# Side-chain changes in a minibinder against GDP-mannose pyrophosphatase

The site on bacterial GDP-mannose pyrophosphatase posed a mixed chemical problem. Its strands offered backbone groups in need of hydrogen-bond partners, while nonpolar side chains lay close beside charged ones. A binder had to pair with the strands and cover the greasy surface without burying an unpartnered charge.

Target sequence: MSAKIENVKKELLSNNWYVLHKYTFDLKRKDGGSVQQMREVYDRGNGATILLYNRAKGTVVLTNQFRMPTYVNGNDSGMLLEACAGLLDADSPEQCARREAVEETGFQVGDVKKIFEAYMSPAA

Starting binder, 92 residues: GDADIIALYPVFKNASDEEMASLLVGYLGEEGDKEAIEARAKAVMAQLKDLDDEAKEVFRNLYKVLKNTKPGELPVVEENEEYETLTIKLKQ

A model of the two together, with the target as the first chain:
Amino acid sequence: MSAKIENVKKELLSNNWYVLHKYTFDLKRKDGGSVQQMREVYDRGNGATILLYNRAKGTVVLTNQFRMPTYVNGNDSGMLLEACAGLLDADSPEQCARREAVEETGFQVGDVKKIFEAYMSPAA
Amino acid sequence: GDADIIALYPVFKNASDEEMASLLVGYLGEEGDKEAIEARAKAVMAQLKDLDDEAKEVFRNLYKVLKNTKPGELPVVEENEEYETLTIKLKQ
């Protein structure tokens, strides 16, 4: 059973690379009560991560990019090895994985296998 | 395509590009909020048990390489500066 919300107000807090909004809303509880809450939300939609494996060579492809948050939190190089990833936008997960693979690595992809789905923590 | 590549993907709803990439690779060796990392690792491991043998072997080998090898000593067979990628040999 999902929560019911009313009187949603949305305020832009930041609009740089990612969009950050503040949402203020009334949360209706099952007992009939109502409480106003506020949450800060990055508006980024769903995404997909893809691990590229070359079956013939026994190799994988990772990105190696500078990530400022890791630098400020103790990763002296700031460099982070990651799997290729991108936002779904209007694509299916498979379409997104193929698009992002070409865009981020230059490889065209043969087989695609879905591994799992998960929500990120909502407390962010 | 022009390479024989098998793509394995997870889908993470409501996550940034950085979070999605870090979840797939970072749970194997990243530090951070231990409770959140363990929860994600448990969810991933539960889904991995139903994977076919090829996918399991790929994940297993990648995990071993990342866990047992310092970043500067990874078995890199190719670097691509244009795309900022490393191609890493998995131990067979």

All structures and binding effects were evaluated in silico, and none was measured. Each mutant was made from the best design so far, called the parent, and compared with it.

## 1. D17P

Consider D17P: relative to the starting binder, predicted affinity was greatly raised. Asp17, at the start of binder helix 1, had only grazed target Tyr18, Ala85, Gly86 and Leu87, whereas proline rested against Leu87. Proline suits a helix's first turn, and its ring probably made a better neighbour for leucine than a carboxylate had. Binder Asp2 and Ile5 also gained backbone hydrogen bonds to the target. This mutant became the parent.

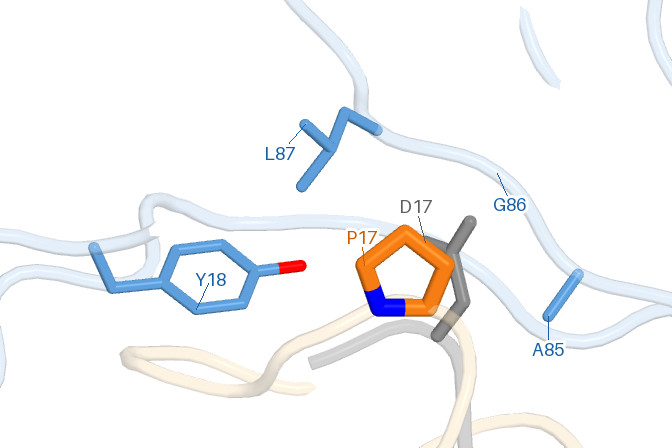
D17P beside target Tyr18, Ala85, Gly86 and Leu87, with the old side chain gray, the new one orange and target residues blue. Dashes in these pictures mark polar contacts in a single prediction; the discussion ignores those that don't recur across predictions.

## 2. E19S/E84N

The E19S/E84N mutant seemed, by prediction, to bind less strongly than the parent. Glu19 in binder helix 1 had formed a salt bridge with target Arg44 and touched Met120, but serine held no lasting contact. In binder strand 4, Asn84 kept the backbone hydrogen bond to target Asn64. The lost charge pair looked the likelier cause, though this mutant could not separate the changes. The parent was retained.

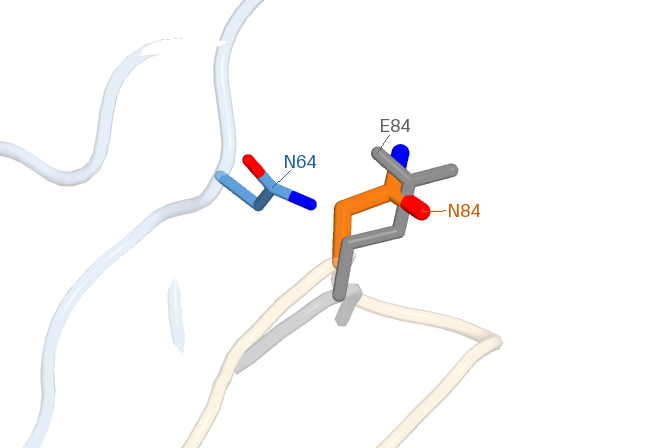
E84N beside target Asn64.

## 3. G26A/Q47K

Entry note: G26A/Q47K was predicted to bind less tightly than the parent. The binder's loop residue Gly26 had made a backbone hydrogen bond with target Leu81, which alanine lost, perhaps because the loop needed glycine's flexibility. Lys47 in binder helix 2 lay against target Phe116 as glutamine had, so its share of the decline was unclear. Neither change was kept.

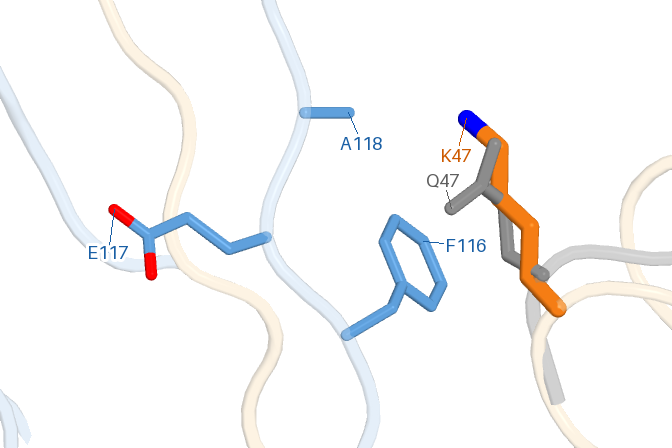
Q47K beside target Phe116, Glu117 and Ala118.

## 4. L86I

The binder was modified through L86I, and its computed affinity fell. In binder strand 4, isoleucine preserved both the backbone pairing with target Leu62 and the contact with target Leu81, so the local contacts did not explain the result. A few contacts vanished elsewhere, including that of binder Leu24 with target Ala83. Leucine stayed.

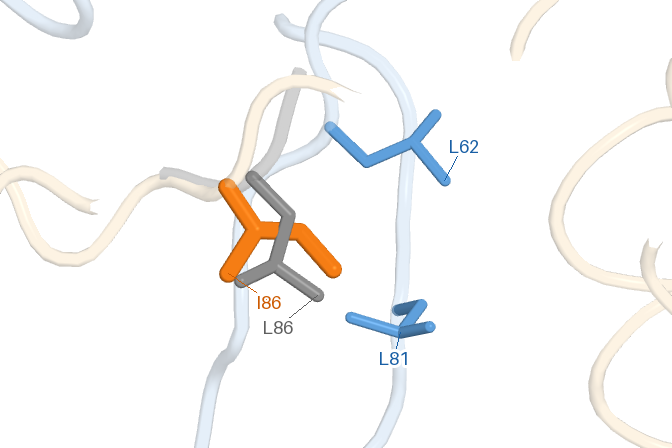
L86I beside target Leu62 and Leu81.

## 5. I6F/L51M

In this model, I6F/L51M appeared to leave the binder worse at binding. Phe6 in binder strand 1 kept isoleucine's contacts with target Tyr53, Arg55 and Asp111 and added Lys113. In a binder loop, Met51 settled against target Ile115, which leucine had only brushed. Extra contact at both positions thus brought no net benefit, possibly because fitting the new side chains disturbed their neighbours. Both were dropped.

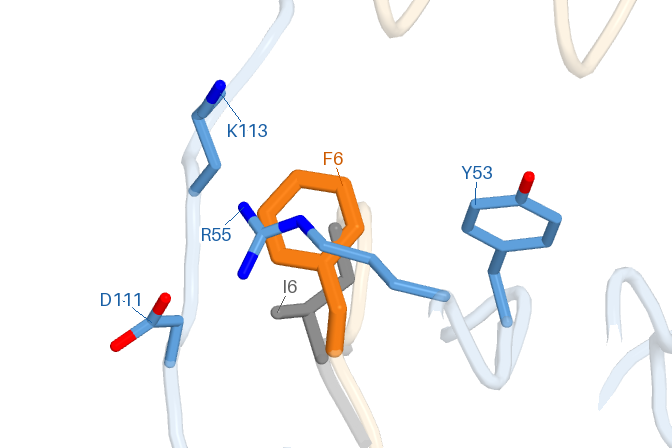
I6F beside target Tyr53, Arg55, Asp111 and Lys113.

## 6. A3H/Y27M

Consider A3H/Y27M, both in binder loops: predicted affinity was lowered relative to the parent. His3, like alanine, scarcely reached target Arg55 and Gly110. Binder Tyr27 had leaned on target Leu81 and paired with its backbone, and methionine did neither. The aromatic ring may have held that loop in place, although the change was not tested alone. The parent stood.

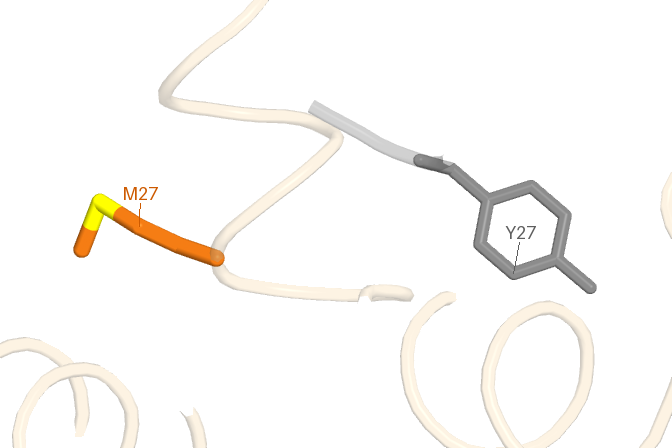
Y27M, with the old binder laid onto the new pose and no target residue near enough to draw.

## 7. S16E/M20L

It seemed from the modelling that S16E/M20L bound less strongly than the parent. Binder loop position 16 touched target Tyr18 as either residue. In binder helix 1, Met20 had lain against target Gly47, Ala48 and Thr49. Leucine kept the first two contacts, reached target Met120 and met Thr49 through a backbone hydrogen bond instead. Nearby, binder Glu19 lost its packing with target Arg44, and binder Gly26 its bond to target Leu81, suggesting an unfavorable shift around the helix. Neither change was carried forward.

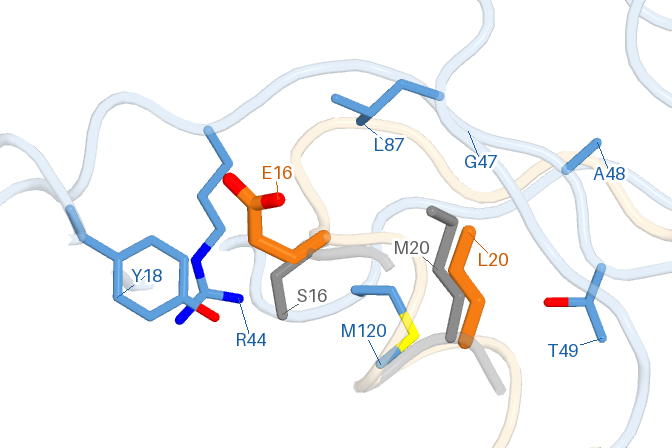
M20L and S16E among target Tyr18, Arg44, Gly47, Ala48, Thr49, Leu87 and Met120.

## 8. N14H/L74S

Entry note: N14H/L74S was computed to bind far less tightly than the parent. Asn14 in binder strand 2 had made hydrogen bonds with target Arg44, Gly45 and Asn46. Histidine gave these up and simply rested on target Tyr119. Binder loop residue Leu74 had only skimmed target Leu81, and serine made no stable contact. The loss of the asparagine's network was the more plausible cause. The parent was kept.

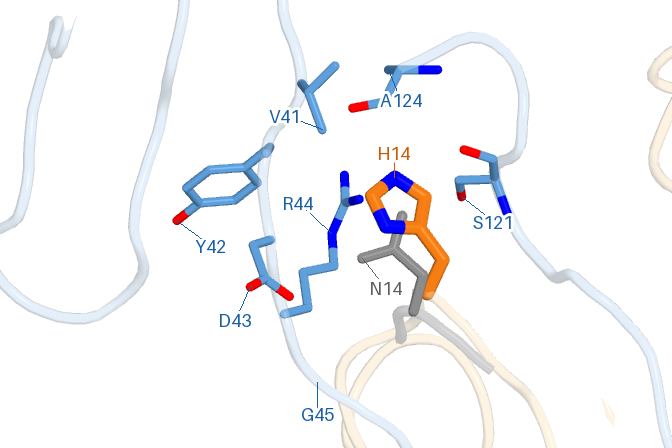
N14H beside target Val41, Tyr42, Asp43, Arg44, Gly45, Ser121 and Ala124.

## 9. A21I/L24F

With the binder modified through A21I/L24F, predicted affinity fell. Ile21 in binder helix 1 still touched target Glu82 and reached Ala85, but lost alanine's backbone hydrogen bond to Ala83. In the following binder loop, Phe24 met target Thr49 and Ala83 just as leucine had. The added bulk may have hindered close backbone approach. Both changes were discarded.

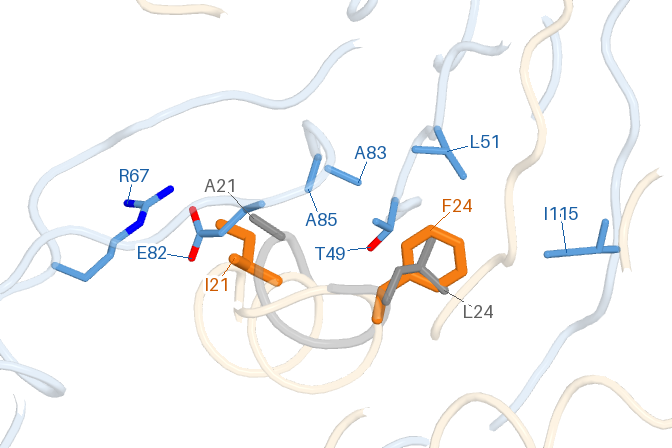
A21I and L24F among target Thr49, Leu51, Arg67, Glu82, Ala83, Ala85 and Ile115.

## 10. D4Y

In this model, D4Y appeared to make binding worse. Asp4, in the loop before binder strand 1, had paired with the backbone of target Arg55 and touched Ala56. Tyrosine lay against target Leu52 instead, while binder Ile5 and Ile6 lost contacts with target Asn54 and Asp111, respectively. The new nonpolar contact apparently did not repay the disturbance to the strand. Aspartate remained.

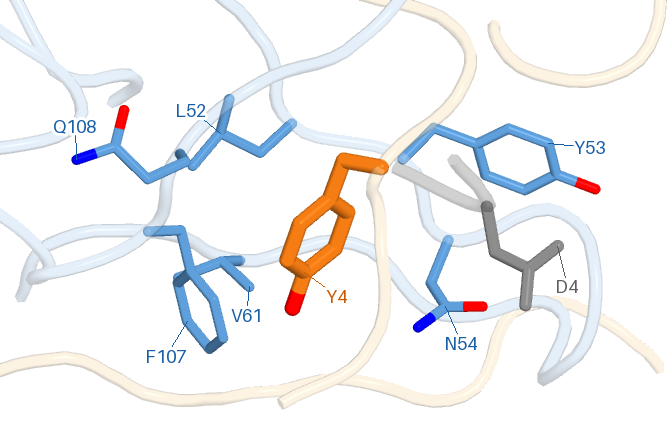
D4Y, with the old binder laid onto the new pose, near target Leu52, Tyr53, Asn54, Val61, Phe107 and Gln108.

## 11. L23E/L51Q

Consider L23E/L51Q: relative to the parent, predicted affinity was raised. Glu23 in binder helix 1 kept leucine's contact with target Met120. At binder loop position 51, where leucine had hardly reached target Ile115, glutamine both nestled against it and hydrogen-bonded to its backbone. An amide can satisfy a backbone group in a way that leucine and the earlier methionine cannot, which may explain the gain, but neither change was isolated. Both entered the new parent, alongside D17P.

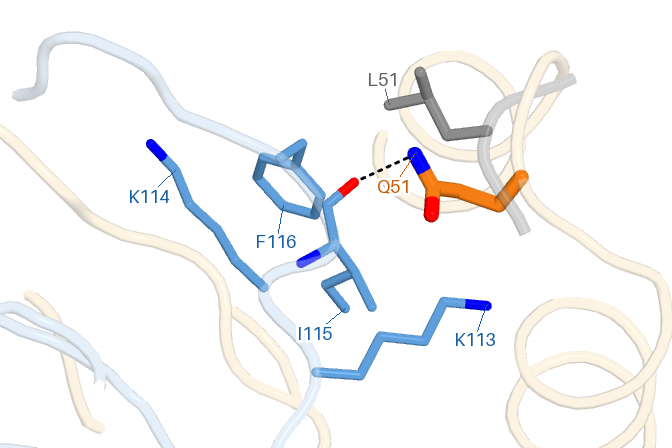
L51Q beside target Lys113, Lys114, Ile115 and Phe116.

## 12. G1S/V58K

The G1S/V58K mutant seemed, by prediction, to bind far less strongly than the parent. The binder's terminal Gly1 had made only glancing contact with target Gln108 and Val109, and serine made none that persisted. In binder helix 3, Lys58 touched target Tyr53 as valine had. Placing a charge near target Leu51 and Val60 could have been costly, since lysine must shed water to enter nonpolar surroundings, though the contacts alone did not establish this. Neither change was kept.

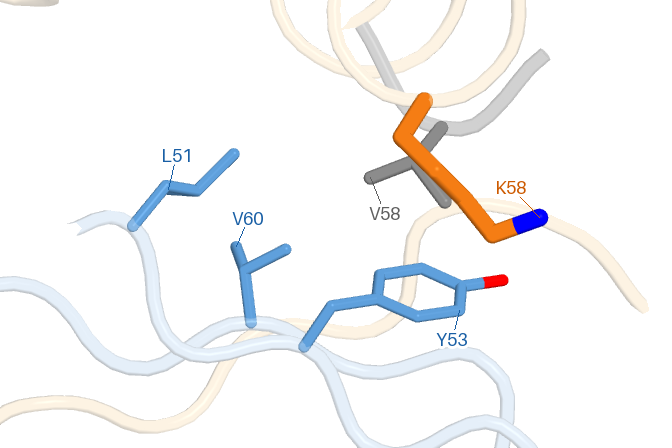
V58K beside target Leu51, Tyr53 and Val60.

## 13. A55T

Entry note: A55T was expected to bind about as tightly as the parent. Ala55 in binder helix 3 had sat at the fringe of target Ile115, whereas threonine hydrogen-bonded to target Lys113. Binder Tyr9 meanwhile lost its bond to the backbone of target Glu94. The new bond may have been offset by that loss or by competition from water. Alanine stayed.

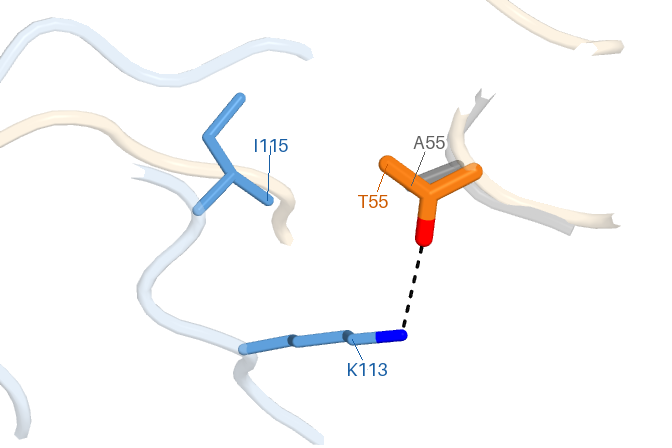
A55T beside target Lys113 and Ile115.

## 14. E84N

The binder was modified through E84N alone, and its computed affinity held steady. This position in binder strand 4 paired with target Asn64 through the backbone, which either residue could supply. The result pointed further toward E19S as the liability in mutant 2, although the parent had since changed. E84N was not adopted from this mutant.

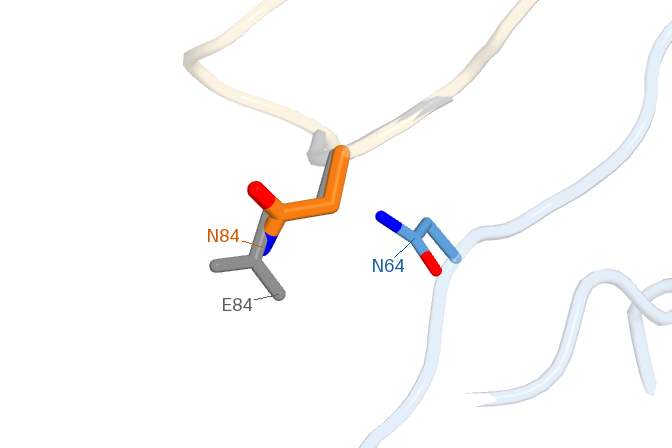
E84N next to target Asn64.

## 15. D2T/I5L

In this model, D2T/I5L appeared to leave the binder no better or worse at binding. Thr2, in the binder's opening loop, kept the backbone bond to target Gly110 but exchanged the one to Gln108 for simple contact. Leu5 in binder strand 1 lost target Leu52 while retaining Asn54, Phe107, Val109 and its backbone pairing. Enough of the arrangement presumably survived. The parent was unchanged.

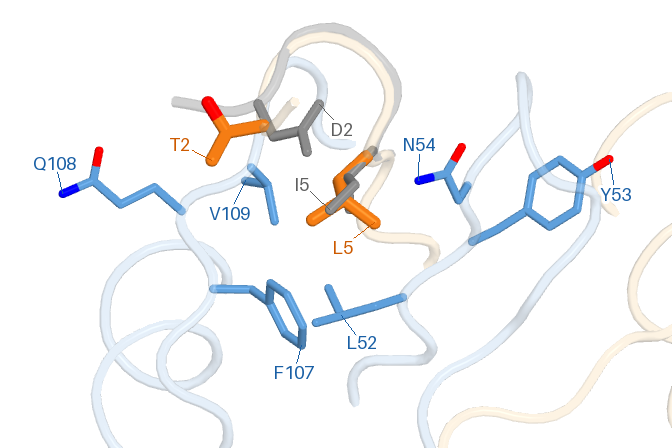
I5L and D2T among target Leu52, Tyr53, Asn54, Phe107, Gln108 and Val109.

## 16. A55W/Y83L

Consider A55W/Y83L: predicted affinity was sharply lowered against the parent. The binder's loop residue Tyr83 had spread across target Glu104, Thr105 and Gly106, but leucine reached only Thr105. In binder helix 3, Trp55 pressed on target Lys113, where alanine had merely grazed Ile115. Lost aromatic coverage, crowding by tryptophan, or both could have been responsible. Both changes were dropped.

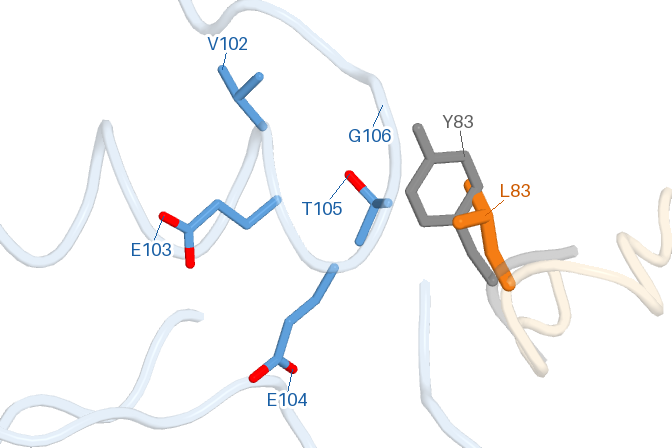
Y83L beside target Val102, Glu103, Glu104, Thr105 and Gly106.

## 17. L28S/E84N

It seemed from the modelling that L28S/E84N bound more strongly than the parent. Leu28, in a binder loop, had rested on target Leu80, while serine only brushed Asn75, Met79 and Leu80. Binder Asn84 kept the backbone bond to target Asn64. Because E84N alone had been neutral in this same parent, L28S probably supplied the gain, by itself or in combination. The contacts did not show why, though a small polar residue might suit a partly exposed loop. Both changes were carried forward.

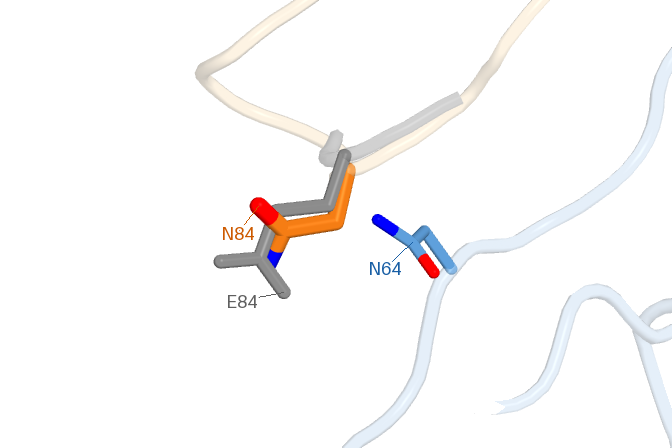
E84N with target Asn64.

## 18. A15L

Entry note: A15L was predicted to bind far less tightly than the parent. In binder strand 2, leucine kept alanine's backbone bond to target Gly45 and its contact with Met120. However, binder Asn14 lost its packing against target Arg44 and Tyr119, and binder Glu19 lost a hydrogen bond to target Ser121. The larger side chain probably displaced its neighbours in a confined spot. Alanine was retained.

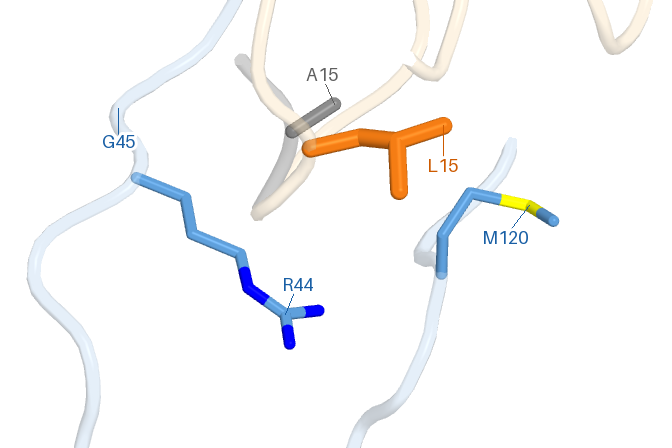
A15L beside target Arg44, Gly45 and Met120.

## 19. L90Y

With the binder modified through L90Y, modelled affinity held steady. In the binder's closing loop, tyrosine kept leucine's contacts with target Tyr53 and Val60 and the backbone bond to Gly58, and also lay across Gly58 and Thr59. Losses elsewhere, including the contact of binder Val25 with target Leu81, may have cancelled the wider coverage. The parent stood.

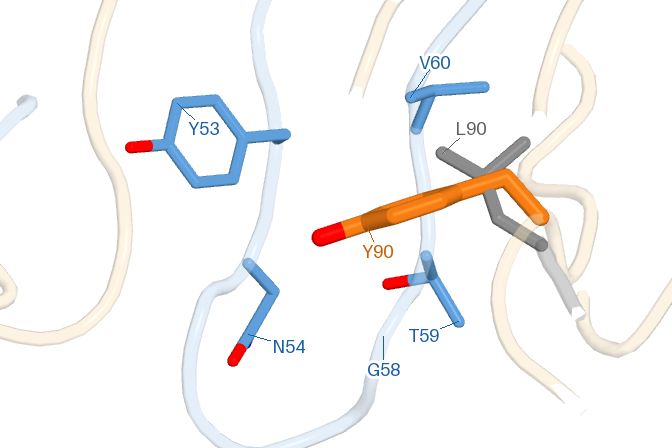
L90Y beside target Tyr53, Asn54, Gly58, Thr59 and Val60.

## The resulting design

Mutant 17 ranked highest, carrying D17P/L23E/L28S/L51Q/E84N, and its predicted binding was far better than that of the starting binder.

Final sequence: GDADIIALYPVFKNASPEEMASELVGYSGEEGDKEAIEARAKAVMAQLKDQDDEAKEVFRNLYKVLKNTKPGELPVVEENEEYNTLTIKLKQ

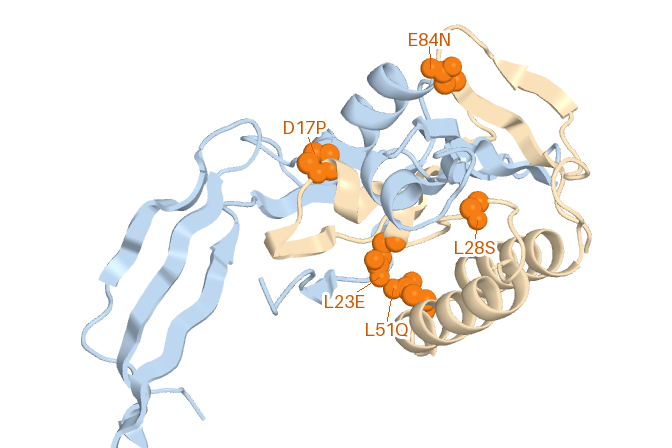
The whole final complex, with the target pale blue, the binder pale orange and the side chains that differ from the start as orange spheres.

## What the predictions favored

The modelled interface rested on backbone pairing. Binder residues 4 to 15 ran between target segments Gly45 to Arg55 and Gly110 to Met120, while binder strand 4 paired with target Val60, Leu62 and Asn64. Along these binder stretches, the predictions favored aspartate at 4, aliphatic residues at 5 and 6, a hydrogen-bonding asparagine at 14, a small alanine at 15 and leucine at 86.

Elsewhere on the binder, they favored proline at 17 against target Leu87. Paired changes gave less certain support for an acid at 19 facing target Arg44, glutamine at 51 reaching the backbone of target Ile115 (together with glutamate at 23), and serine at 28. With the same caveat, they supported keeping binder Gly26 and Tyr27 by target Leu81, nonpolar Val58 by target Tyr53, and aromatic Tyr83 over target Glu104 to Gly106. Binder positions 2, 5, 84 and 90 tolerated the substitutions tried, and 55 accepted threonine.

The predictions argued against bulk beside closely paired backbone, a charge at the nonpolar patch around target Tyr53, and trading established hydrogen bonds for side-chain contact. Touching more of the target was not in itself enough to improve predicted binding.